# Reshaping a nanobody against a DUF4258 protein

A methionine sits at the end of a helix on our target, a DUF4258 domain-containing protein from Actinomycetes. Beside it lie an arginine and a short strand, and a nanobody reaches across all three. Every structure and every shift in binding described here comes from computation, with no measurement to confirm it.

The target: MWHHLCYGFEVKIVRTTHFQQEQAADEITESEIALAWMRPELERESQDHPGAVVRTATVPDGSRVTVVGRSSSETLIFITTWRH

The starting nanobody: EVQLVESGGGLVQPGGSLRLSCAASGRSVSILVVGWFRQAPGQEREFVALIIPDDGTPDYSDSAKGRFTISRDNAKNTVYLQMNSLKPEDTGVYFCAAFLEDGELSLYWGQGTQVTVSS

Computed backbone of the complex, before any changes:
Amino acid sequence: MWHHLCYGFEVKIVRTTHFQQEQAADEITESEIALAWMRPELERESQDHPGAVVRTATVPDGSRVTVVGRSSSETLIFITTWRH
Amino acid sequence: EVQLVESGGGLVQPGGSLRLSCAASGRSVSILVVGWFRQAPGQEREFVALIIPDDGTPDYSDSAKGRFTISRDNAKNTVYLQMNSLKPEDTGVYFCAAFLEDGELSLYWGQGTQVTVSS
């Protein structure tokens, strides 16, 4: 839809209540979420959340962070996250 | 609300250099995770480099390491990608992307700038 145009665009990110609870519990920063999503070291389809992708990256303090998200053309839903 | 405008693409011979610019508006690049991605025709968009908001620590893909340098100029609200030792496989549309973390998360993409490496 949008992706073939020469113009810039926004993808809205919706964090579920569960994601926010897990983010707070593991003290995961927005930058760490961005790193896991933008440059994952591991990526696979989620078994527990149909249509979702699991992305894992090492963040600057050396720990690993995983983000599970489901993409549509204009929205990215963040379902859960955790620190390893 | 955040806009990203890429520039600096062009046609260059193998071994040449280009500097890409990503000019941001609406928010300071100092609070964004800013990255460069590229896409060749018929291929998926791939990560090239990013820079984080804190101390500006860069991170690079394997193909970019040693040849490309990402940097941030807060005064000009611009992120740069210096590309050296360019190869034909670097050909593609280069997109700037930013992750905003000001209370809400959003992912913004620029329009892209074409880089063509050809003899």
């Amino acid at each position: 839809m949008w992706h073939h145009l020469c113009y810039g665009f926004e993808v809205k990110i919706v964090r579920t209540t569960h994601f926010q609870q897990e983010q707070a519990a593991d003290e995961i920063t927005e930058s760490e979420i961005a790193l896991a999503w933008m440059r994952p070291e591991l990526e696979r389809e989620s078994q527990d959340h149909p249509g979702a992708v699991v992305r894992t990256a090492t963040v600057p303090d050396g720990s690993r962070v995983t983000v599970v998200g489901r993409s549509s053309s204009e929205t990215l839903i963040f379902i859960t996250t955790w620190r390893h | 609300e955040v806009q990203l405008v890429e520039s600096g693409g062009g046609l260059v011979q193998p071994g040449g250099s280009l500097r890409l610019s990503c000019a941001a508006s609406g928010r300071s690049v100092s609070i964004l995770v800013v990255g460069w991605f590229r896409q060749a025709p018929g291929q998926e968009r791939e990560f090239v480099a990013l820079i984080i908001p804190d101390d500006g620590t860069p991170d690079y893909s394997d193909s970019a390491k040693g040849r490309f340098t990402i940097s941030r100029d807060n005064a000009k609200n611009t992120v740069y990608l210096q590309m050296n030792s360019l190869k034909p496989e670097d050909t593609g549309v280069y997109f700037c992307a930013a992750f905003l973390e000001d209370g809400e998360l959003s992912l913004y993409w620029g329009q892209g700038t074409q880089v063509t490496v050809s003899s």

Numbering runs sequentially along each chain, without an antibody scheme. Each mutant changes the nanobody and is compared with the incumbent, the best design so far.

## Phe99Leu

What does leucine do at this CDR3 position? The modelled interaction holds steady, and the start remains the incumbent. Phe99 lies against target Ile13, Ala34, Met38 and Phe78. The smaller leucine loses Phe78, but new contacts elsewhere, including binder Leu107 with target Met38, may compensate.

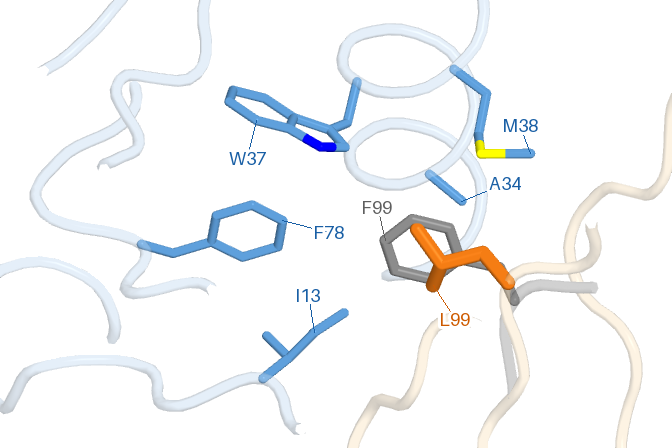
Phe99Leu near target Ile13, Ala34, Met38 and Phe78, with the old side chain gray, the new one orange and the target blue. Dashes in these pictures mark polar contacts in a single prediction; the description keeps to bonds found in a majority of the models.

## Tyr108Asp

How does aspartate fare later in CDR3? The modelled interaction gets much weaker. Tyr108 rests against target Glu10, whereas the mutant has no reliable placement. Losing the ring and putting a short acid near another acid could both contribute.

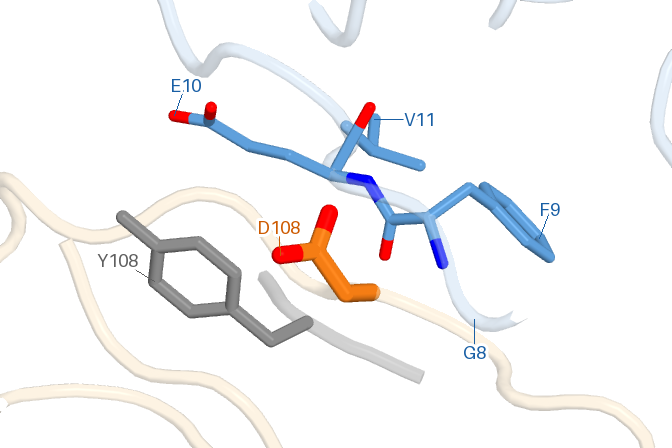
Tyr108Asp laid onto the earlier pose, near target Phe9, Glu10 and Val11.

## Gly35Asn/Asp59Tyr

What follows from enlarging residues in CDR1 and CDR2? A far weaker modelled interaction, with no dependable pose. Gly35 only grazes target Met38, while Asp59 forms a salt bridge with target Arg39. Crowding or the lost charge pair might be responsible.

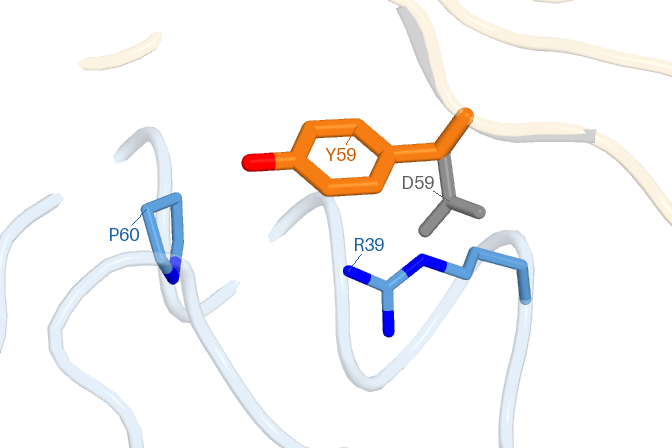
Asp59Tyr laid onto the earlier pose, near target Arg39 and Pro60.

## Asp59Phe/Leu105Ile

And these two hydrophobic replacements? The modelled interaction weakens sharply, leaving the pose uncertain. Phenylalanine cannot supply Asp59's salt bridge. In CDR3, Leu105 nestles among target Ile13, Arg15, Glu30, Ile33 and Phe78, where isoleucine's earlier branch may fit poorly. The two effects cannot be separated.

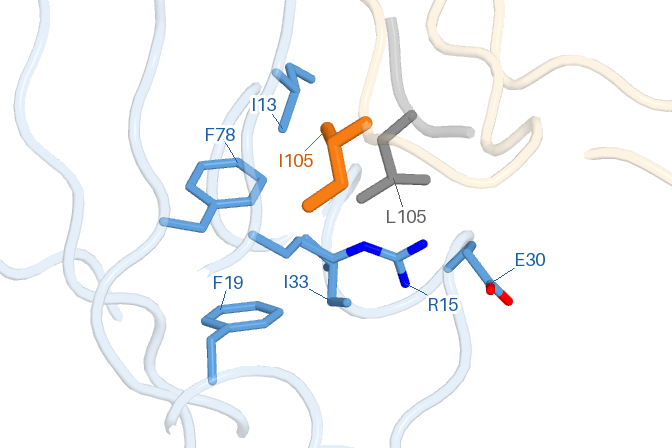
Leu105Ile laid onto the earlier pose, near target Ile13, Arg15, Glu30, Ile33 and Phe78.

## Val33Ala

What happens when this CDR1 side chain shrinks? The modelled interaction gets much stronger, making this mutant the incumbent. Valine presses against target Ser31, Ala34 and Met38, while alanine just brushes the latter two.

Less bulk may let the nanobody settle differently against the helix. Binder Leu50 shifts from target Leu35 and Arg39 to Met38, binder Leu32 reaches target Glu30, and the backbone of binder Tyr60 hydrogen-bonds to target Arg39.

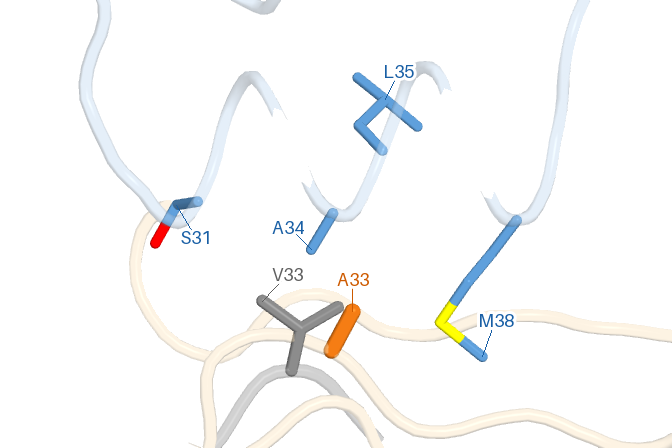
Val33Ala beside target Ser31, Ala34, Leu35 and Met38.

## Asp54Gly/Asp59Ile

What comes of replacing two CDR2 acids? The modelled interaction becomes far weaker, and no convincing pose emerges. Asp54 hardly meets target Ser31, so Asp59's bridge to target Arg39 is the likelier loss, though glycine could also loosen the loop.

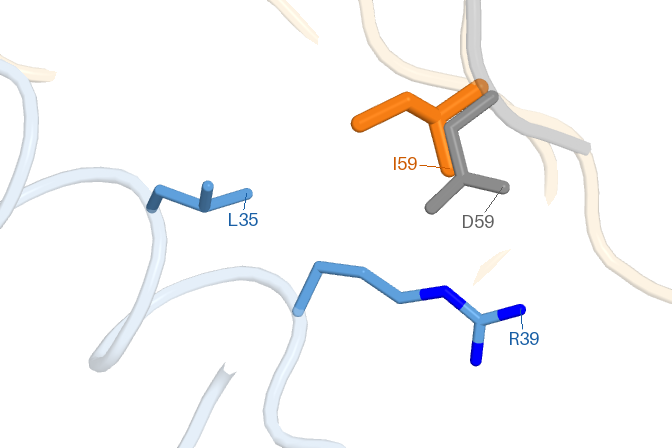
Asp59Ile laid onto the earlier pose, near target Leu35 and Arg39.

## Phe99Tyr/Ser106Thr

Do two conservative CDR3 changes matter? The modelled interaction is essentially unchanged, so neither is kept. Tyrosine's hydroxyl bonds to target Glu30, but the ring leaves target Trp37 and Met38. Threonine touches target Glu10 without serine's hydrogen bond. Gains and losses may cancel.

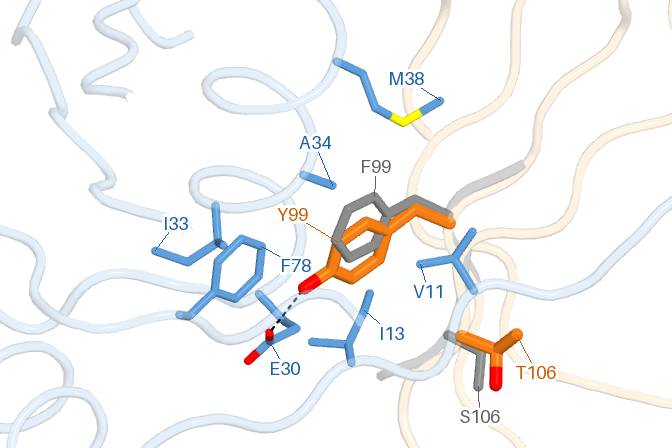
Phe99Tyr/Ser106Thr with target Ile13, Glu30, Ala34, Met38 and Phe78.

## Asp54Ser

What about serine alone in CDR2? The modelled interaction stays level, and the incumbent stands. Both side chains merely skim target Ser31, suggesting that this position's charge contributes little.

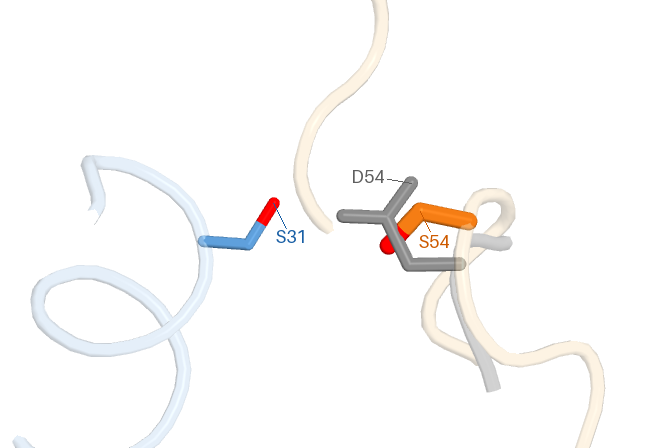
Asp54Ser near target Ser31.

## Leu107Ser

How does a small polar residue do here in CDR3? The modelled interaction turns much weaker, without a trustworthy pose. Leu107 pairs its backbone with target Val11 and also leans on that residue. Serine could make the same backbone bond, which points to the lost hydrophobic bulk as the cause.

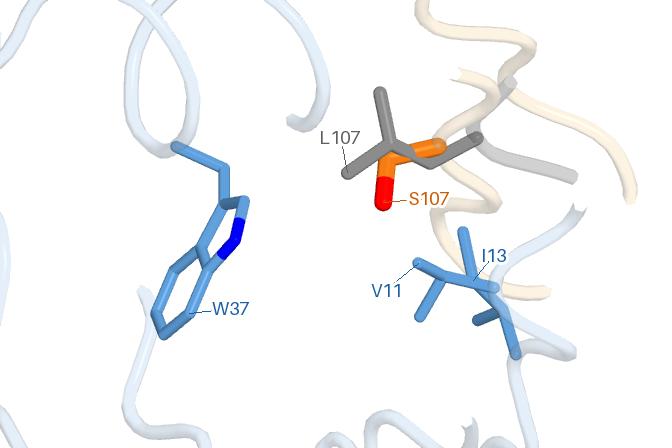
Leu107Ser laid onto the earlier pose, near target Val11, Ile13 and Trp37.

## Tyr108Glu

What does the longer acid do at position 108? It leaves the modelled interaction about the same and is not adopted. Tyr108 now hydrogen-bonds to target Glu10. Glutamate retains contact despite the like charge, although that bond and binder Ser106's bond to Glu10 disappear.

Charge alone therefore seems not to explain the aspartate result. Extra length may help, but the two acids were also tried on different incumbents.

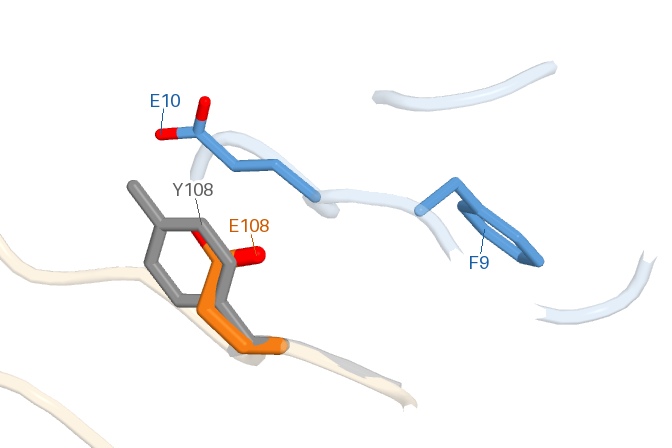
Tyr108Glu beside target Phe9 and Glu10.

## Phe99Leu, with Ala33

Does this change behave the same on the current incumbent? No, the modelled interaction now gets far weaker. Phe99 spans target Ile13, Ala34, Trp37, Met38 and Phe78, while leucine keeps only Ala34. Since Val33Ala is the only difference from the earlier test, the adjusted fit apparently depends more on the large ring.

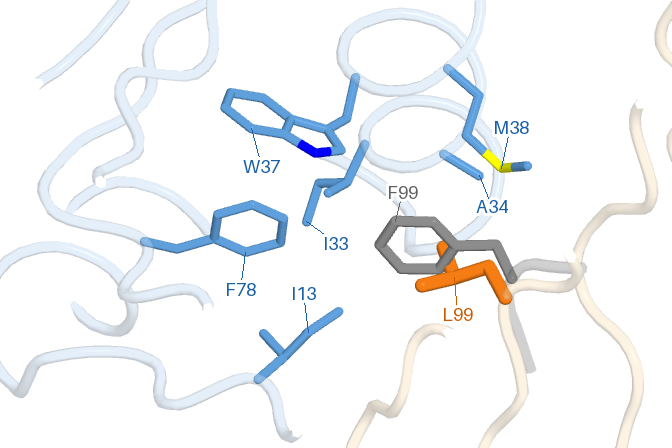
Phe99Leu with target Ile13, Ala34, Trp37, Met38 and Phe78.

## Leu107Asn

How does an amide of roughly leucine's size compare? The modelled interaction is much weaker, and the placement becomes unreliable. Leucine's contact with target Val11 lies in a hydrophobic neighbourhood. Taken with serine, the result suggests that polarity is unwelcome here even when size is similar.

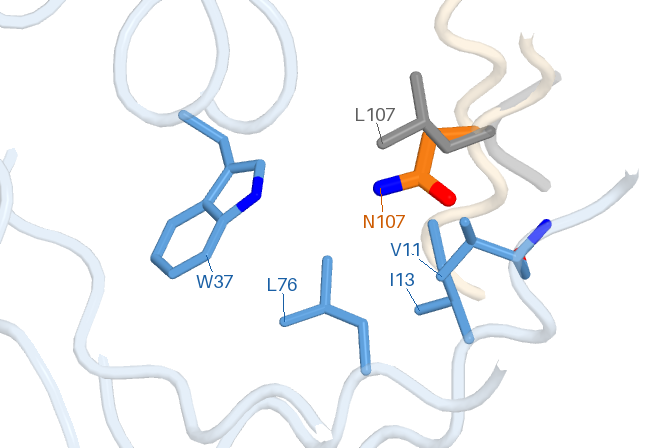
Leu107Asn laid onto the earlier pose, near target Val11, Ile13, Trp37 and Leu76.

## Ala98Arg

What does a long, charged residue do at the base of CDR3? The modelled interaction hardly moves, and alanine stays. Ala98 only grazes target Met38, and arginine finds no lasting partner on the target. Binder Leu105 gains a backbone bond to target Ile13, without evident benefit.

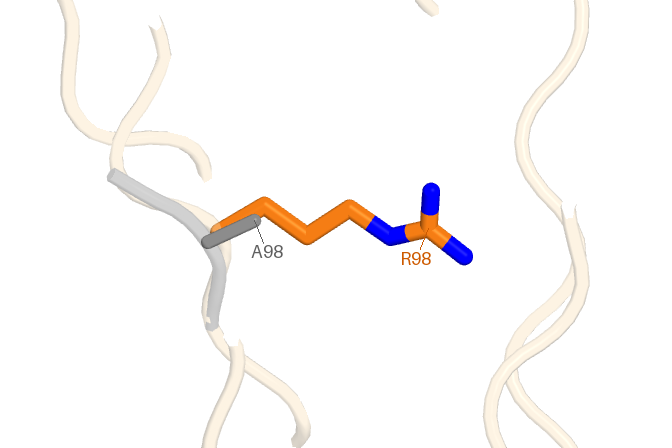
Ala98Arg, with no target residue close enough to be drawn.

## Leu32Tyr

What does an aromatic ring do in CDR1? The modelled interaction gets stronger, and this mutant becomes the incumbent. Leucine touches target Glu30. Tyrosine adds contact with target Ser31 and a backbone hydrogen bond to it, so its broader face may suit this polar stretch of helix.

Elsewhere, binder Leu105 pairs its backbone with target Ile13 and binder Leu107 reaches target Met38, while binder Phe99 lets go of target Trp37.

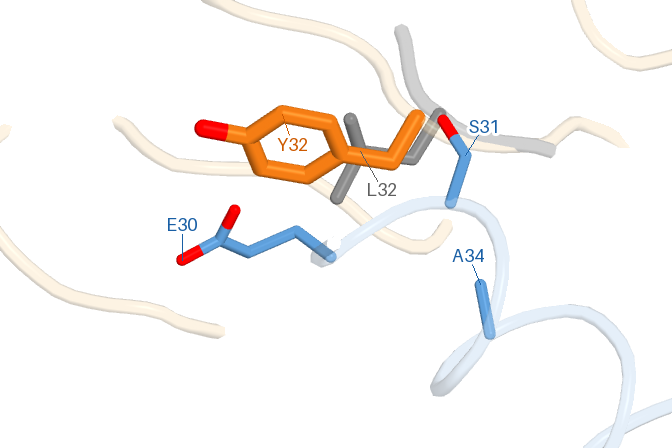
Leu32Tyr beside target Glu30, Ser31 and Ala34.

## Asp55Ser/Leu107Ile

How does this CDR2 and CDR3 pair fare? The modelled interaction strengthens, and both changes carry forward. Neither residue at position 55 holds a contact with the target. Ile107 keeps the backbone bond to target Val11 and trades target Met38 for Ile13. Isoleucine is hydrophobic and favors strands, making it the plausible contributor, but neither change is tested alone.

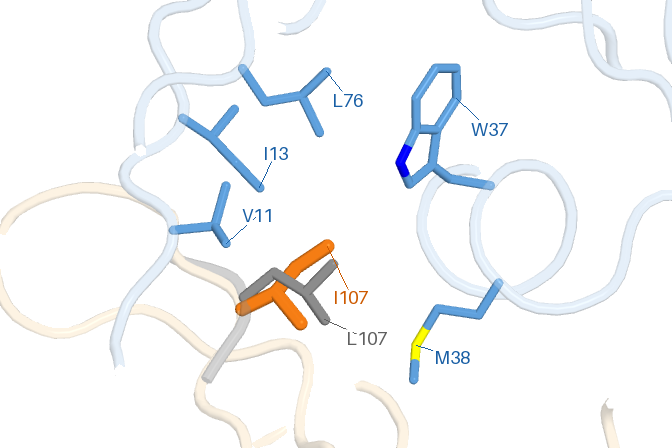
Leu107Ile among target Val11, Ile13, Trp37, Met38 and Leu76.

## Ser106Gly/Tyr108Ile

What happens when both neighbours of binder Ile107 change? The modelled interaction gets far weaker, so the incumbent remains. Ser106 and Tyr108 each touch and hydrogen-bond to target Glu10. Glycine only brushes target Ile13, isoleucine makes no lasting contact, and binder Leu105 loses target Glu30. Leaving Glu10 without these partners may matter, as may glycine's flexibility.

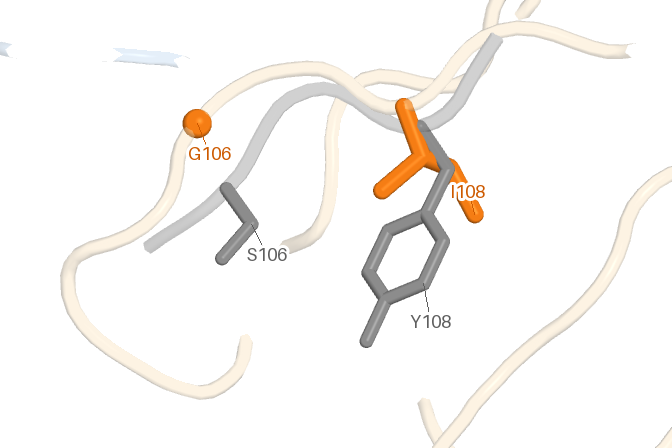
Ser106Gly/Tyr108Ile with the old binder laid onto the new pose and no target residue close enough to be drawn.

## The resulting design

The best design carries Leu32Tyr/Val33Ala/Asp55Ser/Leu107Ile. Its modelled interaction is much stronger than the start's, and its interface is predicted with confidence.

Its sequence: EVQLVESGGGLVQPGGSLRLSCAASGRSVSIYAVGWFRQAPGQEREFVALIIPDSGTPDYSDSAKGRFTISRDNAKNTVYLQMNSLKPEDTGVYFCAAFLEDGELSIYWGQGTQVTVSS

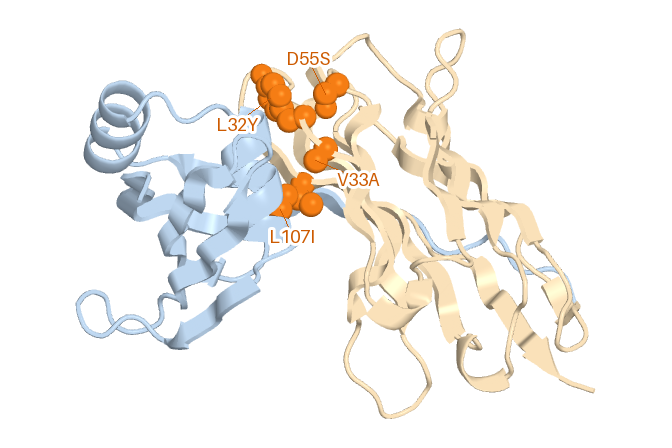
The final complex, with the target pale blue, the binder pale orange and the changed side chains as orange spheres.

## What this target wants

The predictions favor a binder that runs along the target's strand, with binder Leu105, Ile107 and Trp109 making backbone bonds to target Ile13, Val11 and Phe9. Position 107 should be hydrophobic, avoiding serine and asparagine. Binder Ser106 and Tyr108 suit target Glu10. Glutamate is tolerated at 108, but aspartate there, or glycine at 106 combined with isoleucine at 108, is best avoided.

Against the target's helix, the predictions favor tyrosine at binder position 32, a small alanine at 33 and an aromatic ring at 99 over the hydrophobic patch of target Ile13, Ala34, Met38 and Phe78. With Ala33 present, avoid shrinking that ring to leucine.

Finally, keep binder Asp59 opposite target Arg39. Every mutant lacking it has a far weaker modelled interaction, although each also carries a second change. Binder positions 54, 55 and 98 make little or no contact and appear to offer more freedom.